Nanobody design against the ATP synthase epsilon subunit

The target was the epsilon subunit of F1 ATP synthase from Pseudomonadota, or possibly one domain of it.

Target sequence: MKFTLLTPAQQLAETEATYVTVAGEAGDFGVLPGHMPLVSTLRPGGTVSVTDKDGKTETFTVSAGVAEVSPTSVVILAETATRA

Starting nanobody (VHH): DVQLVESGGGSVQAGGSLRLSCAASGRNEKLILMAWFRQAPGKEREFVVAIDGSGSLTSYADSVKGRFTISVDNAKDTVYLQMNSLKPEDTAVYYCAAVAWNRETGKDYLYWGLGTQVTVSS

The site was mostly beta strand, with hydrophobic target residues L6, V39, V66, V75 and L77 among polar ones such as K2, T4, T41 and E68. All three CDRs and part of the nanobody framework met it. Numbering runs sequentially along each chain and follows no antibody scheme.

Structures and binding effects alike were a prediction model's estimates, and none was measured. Each step made one or two swaps in the nanobody and was compared with the template, the best design up to then.

The first step was K107S+D108H in CDR3. K107 had grazed target K2 and E14, while D108 formed a salt bridge with K2 and a hydrogen bond with T4. Introduced into the starting design, the pair produced a predicted gain in binding and became the template. S107 hydrogen-bonded to target E14. H108 gave up the salt bridge, kept the bond to T4 and packed against T4 and V75, while binder I32 shifted from target E68 to V75. The new bond and ring packing may together have outweighed an exposed salt bridge.

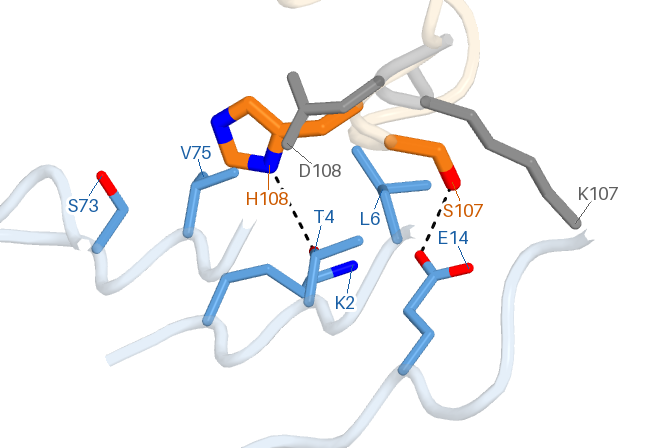
K107S+D108H near target K2, T4, E14 and V75, with old side chains gray, new ones orange and target residues blue. In every panel, a dashed line is a polar contact in that particular model; the description keeps to bonds found in a majority of the models.

Next came L57N+T58M in CDR2, where L57 lay against target P37, L38 and V39, and T58 only brushed V39. Predicted binding went up, and both swaps were carried forward. Their own contacts were unchanged. Elsewhere, binder L33 regained contact with target V39 and binder R45 its salt bridge with E79, although binder D52 neared the like-charged target E68. The local contacts did not explain the gain.

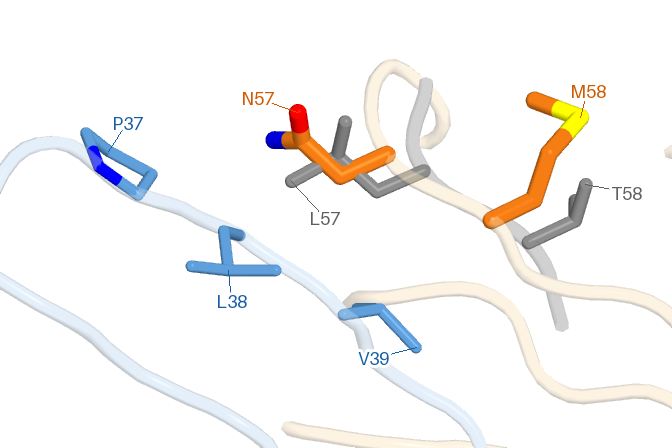
L57N+T58M beside target P37, L38 and V39.

A50Y enlarged a CDR2 alanine that rested on target V66. The swap was expected to weaken binding greatly and was dropped. The model found no reliable placement for the nanobody, probably because a methyl group suited this tight spot and an aromatic ring could not fit.

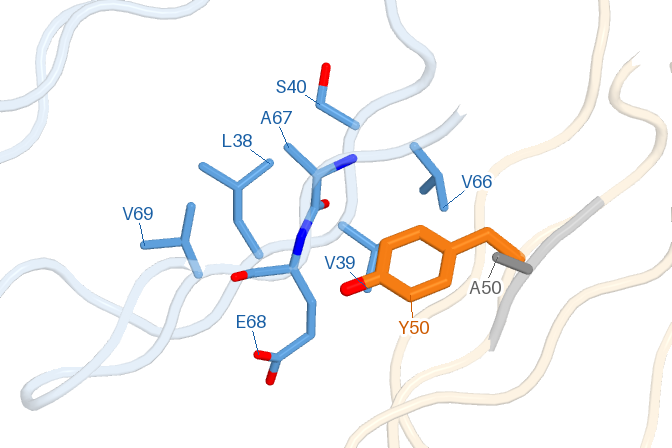
A50Y laid onto the template's pose near target V39, V66 and E68.

L110S shortened a CDR3 leucine that touched target L6, T7 and L77. It produced a computed gain in binding and joined the template. S110 touched only L6, but binder V99 and W112 gained contact with target L77, while binder I32 slipped off V75. Removing bulk may have let these neighbors settle onto the hydrophobic strand.

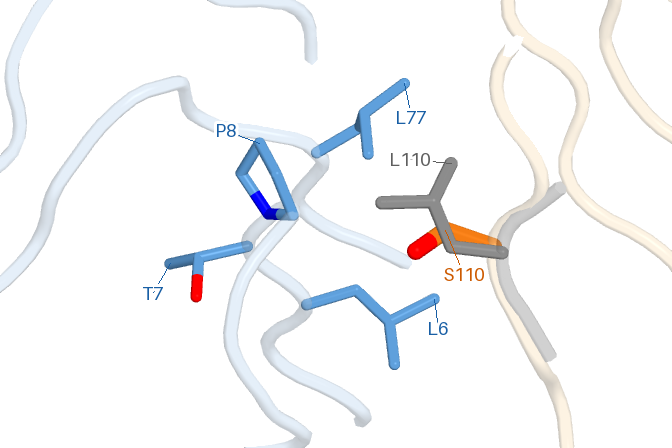
L110S near target L6, T7, P8 and L77.

G106E+S107W changed two CDR3 residues that hydrogen-bonded to the target, G106 to K2 through its backbone and S107 to E14. Modelled binding fell sharply, and the template stood. E106 kept the backbone bond, while W107 lost E14 and leaned on target Q11. The lost bond was a plausible cost, but the glutamate could also have contributed.

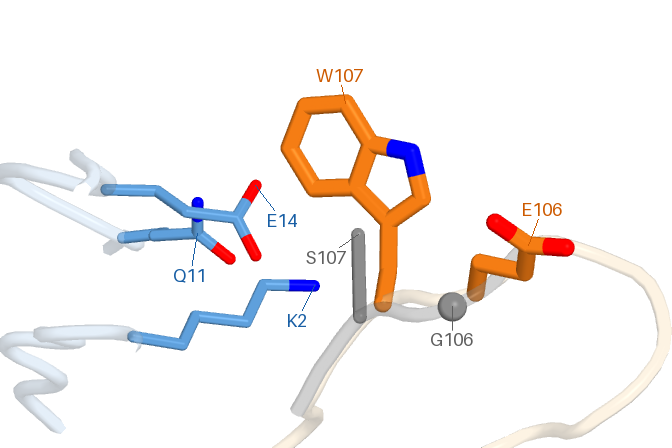
G106E+S107W near target K2, Q11 and E14.

M58V altered a CDR2 residue at the fringe of target V39. It was expected to leave binding about as it was, so methionine stayed. Valine was equally peripheral, and binder N57 lost its contact with target P37, apparently at little cost.

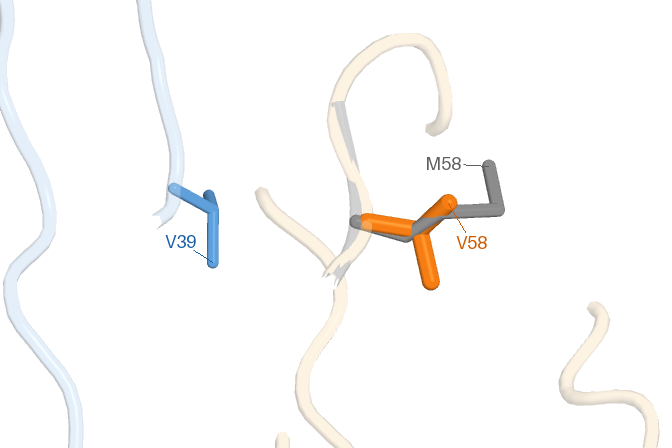
M58V beside target V39.

L33K+G106E put charges in place of the CDR1 leucine lying on target V39 and E68 and the glycine bonded to target K2. The pair produced a large predicted loss and was discarded. No dependable complex emerged. Although each new charge had an opposite one nearby, burying lysine against V39 was probably costly. G106E, present again, could not be cleared of blame.

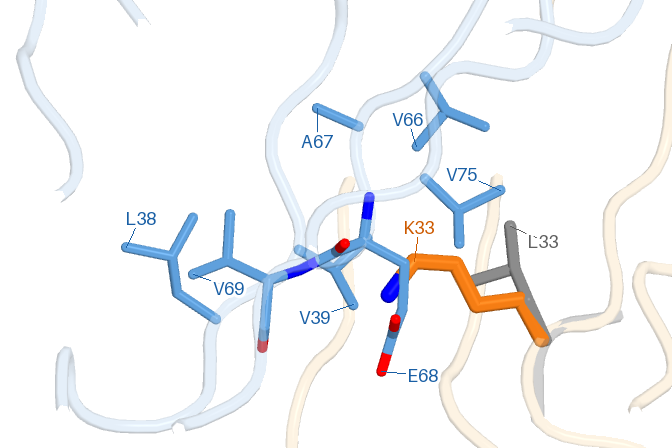
L33K laid onto the template's pose near target V39, V66 and E68.

I32K replaced a CDR1 residue that only skimmed target E68 and V75. Computed binding stayed put, and the swap was not kept. K32 hydrogen-bonded to target S73, but a bond at the exposed rim probably offered little over one to water.

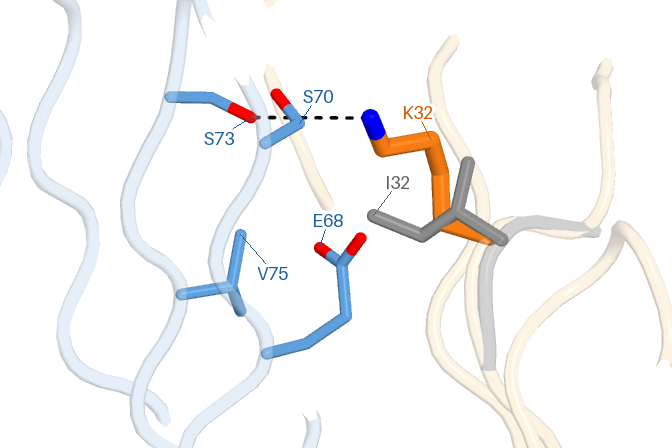
I32K near target E68, S73 and V75.

D52S+G106Q combined a CDR2 position grazing target V39 with the CDR3 glycine bonded to target K2. The pair was expected to leave binding essentially unchanged and was not adopted. S52 remained marginal, Q106 kept the backbone bond, and binder N57 left target P37. Glycine thus seemed dispensable at 106, since the bond needed only the main chain.

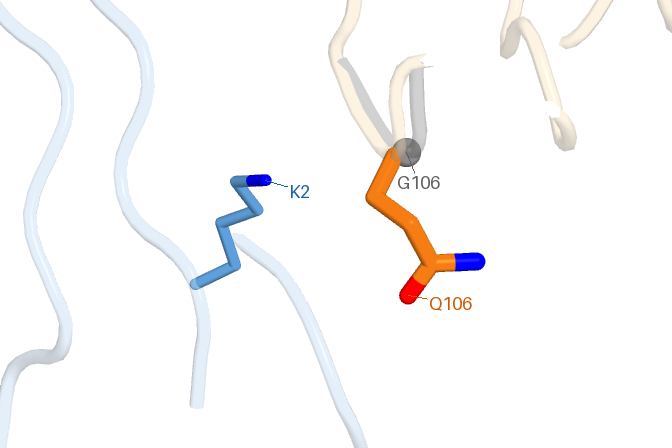
G106Q beside target K2.

I32T+S110T changed the isoleucine near target E68 and V75 and the serine on target L6. It produced no net change in predicted binding, and the template stayed. T32 hydrogen-bonded to E68, and T110 reached target L77 as well as L6. Threonine, still small and bearing a hydroxyl, seemed an acceptable stand-in for serine.

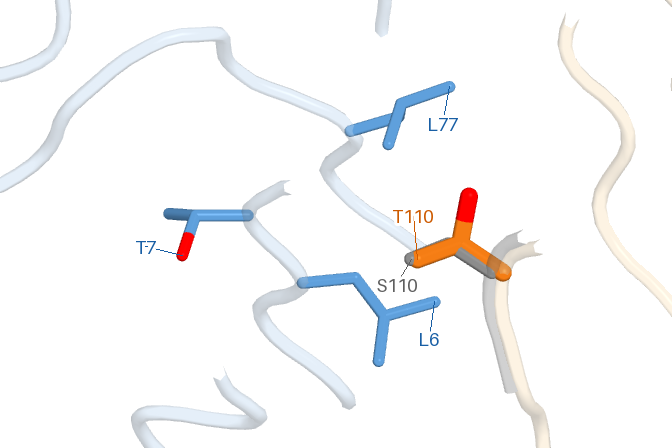
S110T near target L6, T7 and L77.

L33I+A50V introduced beta-branched side chains where L33 covered target V39 and E68 and A50 met target V66. Modelled binding dropped steeply, and neither swap was kept. I33 lost V39, while V50 touched both V39 and V66. Binder F37, F47 and N57 lost target L77, G65 and P37, respectively. Extra bulk at 50 may have wedged the surfaces apart, though the isoleucine's share was unknown.

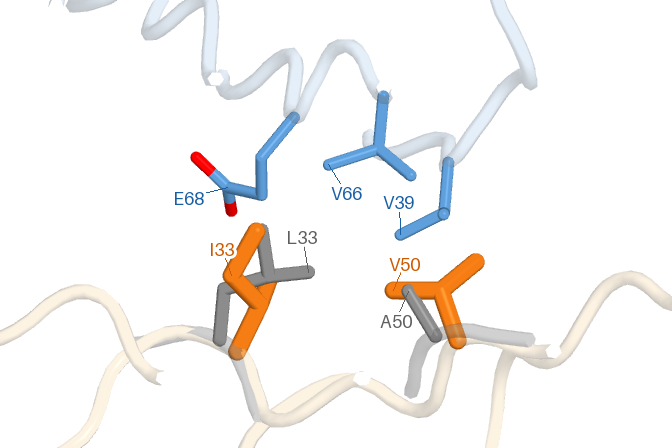
L33I+A50V near target V39, V66 and E68.

I32A+A97P involved two light contacts, I32 with target E68 and V75, and A97 in CDR3 with target L77. Binding was expected to remain about the same, so the template was retained. A32 still grazed E68. P97 packed against L77 while binder F37 and W112 came off it, perhaps an even trade.

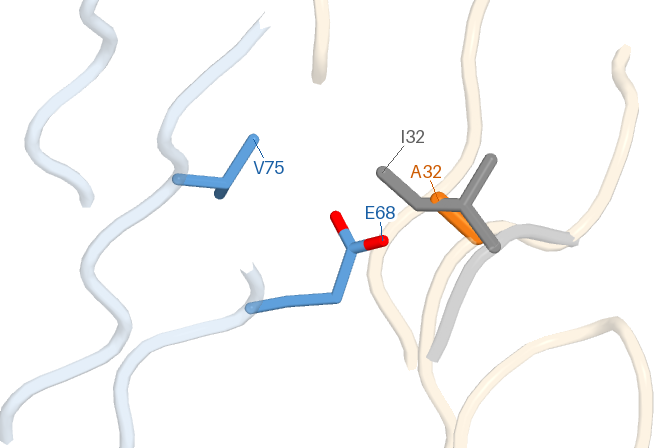
I32A near target E68 and V75.

I32F+A50I enlarged both the rim residue near target E68 and V75 and the alanine on target V66. The pair produced a severe predicted loss and was set aside. The model could not settle on a binding arrangement. Crowding at 50 was the likelier cause, as 32 had accepted varied side chains, though never one with a ring.

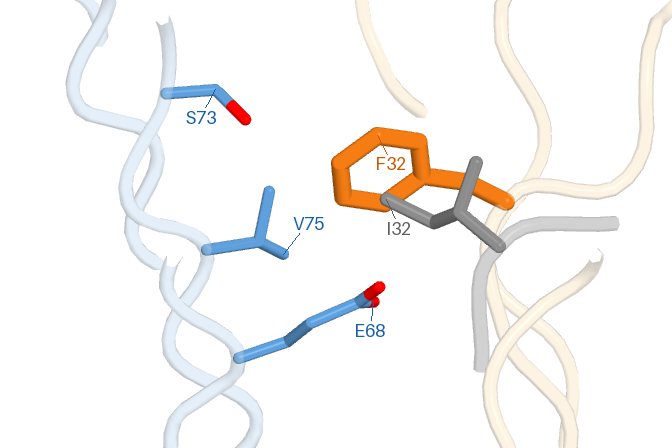
I32F near target E68, S73 and V75.

M58T+S110A restored the original threonine at the edge of target V39 and removed the hydroxyl from the serine on target L6. Computed binding went down, and the pair was dropped. Both positions kept their contacts, and binder N57 lost target P37, as it had in neutral steps. The hydroxyl may have mattered, or the return to T58, but the contacts could not say which.

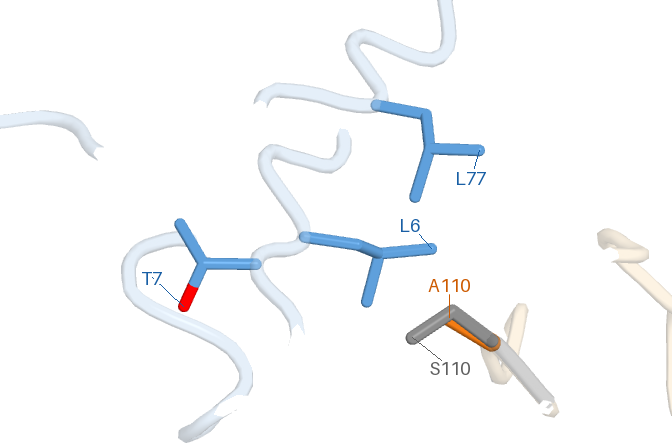
S110A near target L6, T7 and L77.

L33I+Y109P changed the leucine on target V39 and E68 and a CDR3 tyrosine that brushed target L6. It was expected to weaken binding greatly and was not kept. I33 again left V39, now touching target V66, E68 and V75, and binder I32 also reached V75. P109 made no lasting contact, and binder S107, S110 and N57 lost target E14, L6 and P37, respectively. Proline may have distorted CDR3, adding to any cost of uncovering V39.

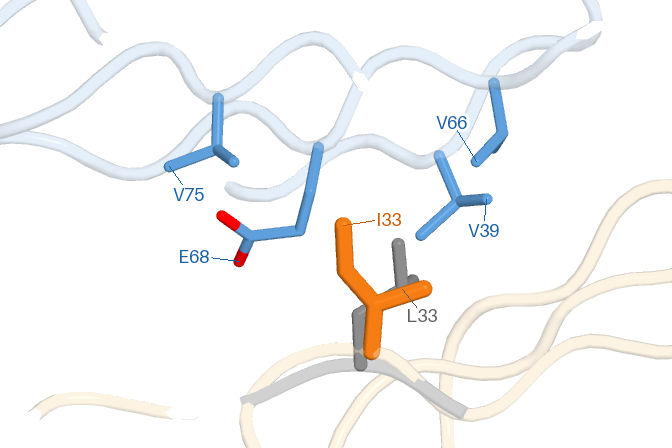
L33I near target V39, V66, E68 and V75.

V99W+S110E altered the CDR3 valine nestled among target L6, V75 and L77, and the serine on L6. The pair produced a large loss in modelled binding and was discarded. No convincing complex was found. An oversized ring or a charge against this hydrophobic patch could each have been responsible.

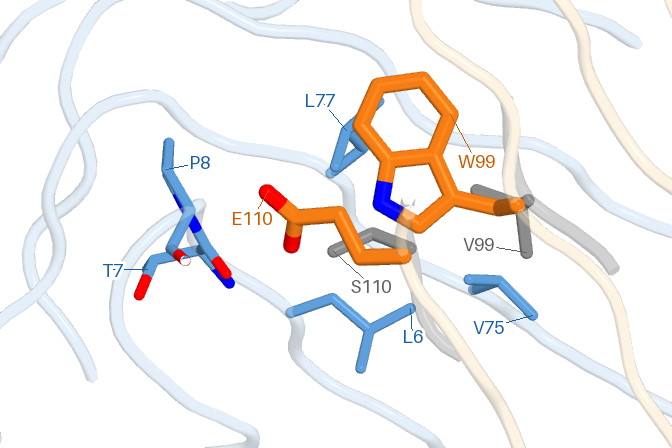
V99W+S110E laid onto the template's pose near target L6, V75 and L77.

A97P+S110F changed the alanine grazing target L77 and the serine on target L6. Predicted binding fell sharply, and the template stood. F110 spread across target L6, T7, P8 and L77, and binder L33 reached L77. However, P97 had no stable contact, binder W112 lost L77 and binder N57 lost target P37. Since A97P had been tolerated in another pair, bulk at 110 was the stronger suspect.

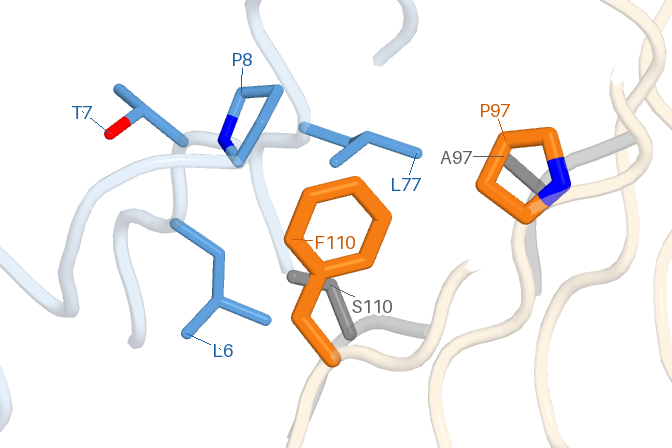
A97P+S110F near target L6, T7, P8 and L77.

S59L+H108F replaced two polar residues. S59 in CDR2 had touched target V39 and S40 and hydrogen-bonded to both the backbone and side chain of T41, while H108 lay on target T4 and V75. The pair was expected to weaken binding greatly and was dropped. L59 touched the same residues without the bonds, and F108 added target K2 and S73. Binder R45 lost its salt bridge to target E79, and binder F47 and A50 lost G65 and V66. Added packing probably could not repay these losses, though neither swap was tested alone.

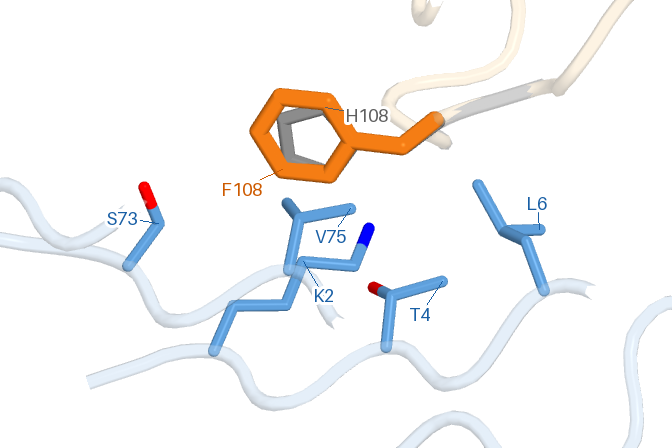
H108F near target K2, T4, S73 and V75.

S110D put a carboxylate in place of the serine on target L6. It produced a large predicted loss and was not kept. The nanobody adopted a different pose, with D110 merely grazing target T57. The hydrophobic patch presumably could not compensate for stripping water from the charge.

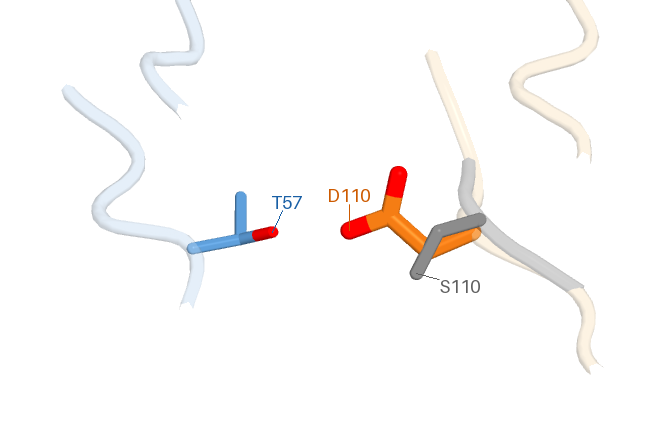
S110D near target T57, with the old binder laid onto the new pose.

The best design carried L57N+T58M+K107S+D108H+L110S. Its predicted binding was far better than that of the starting nanobody, and its interface was modelled with confidence.

Final sequence: DVQLVESGGGSVQAGGSLRLSCAASGRNEKLILMAWFRQAPGKEREFVVAIDGSGSNMSYADSVKGRFTISVDNAKDTVYLQMNSLKPEDTAVYYCAAVAWNRETGSHYSYWGLGTQVTVSS

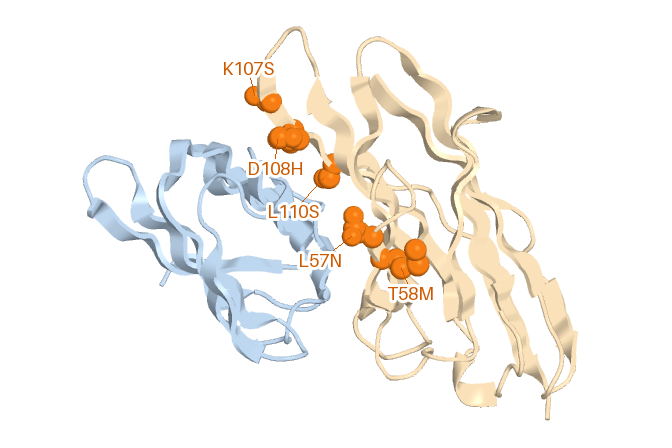
The final complex, with the target pale blue, the binder pale orange and side chains changed from the start as orange spheres.

The predictions favored a close hydrophobic fit with a few polar anchors. In the binder, L33 covered target V39, A50 and F47 met V66, and V99, F37 and W112 gathered around L77. The anchors were binder S59 to target T41, R45 to E79, S107 to E14 and the backbone of 106 to K2, with H108 lying on T4 and V75. Position 110 did best with a small, neutral hydroxyl side chain, while 32 was permissive and 58 accepted methionine or valine.

The clearest things to avoid, each shown by a single swap, were tyrosine at 50 and aspartate at 110. Paired swaps also argued against any growth at 50, replacing L33, large rings at 99 or 110, proline at 109 and giving up the hydrogen bonds of S59 or S107. Extra contacts alone were a poor guide, and the predictions favored side chains that left their neighbors room to reach the target.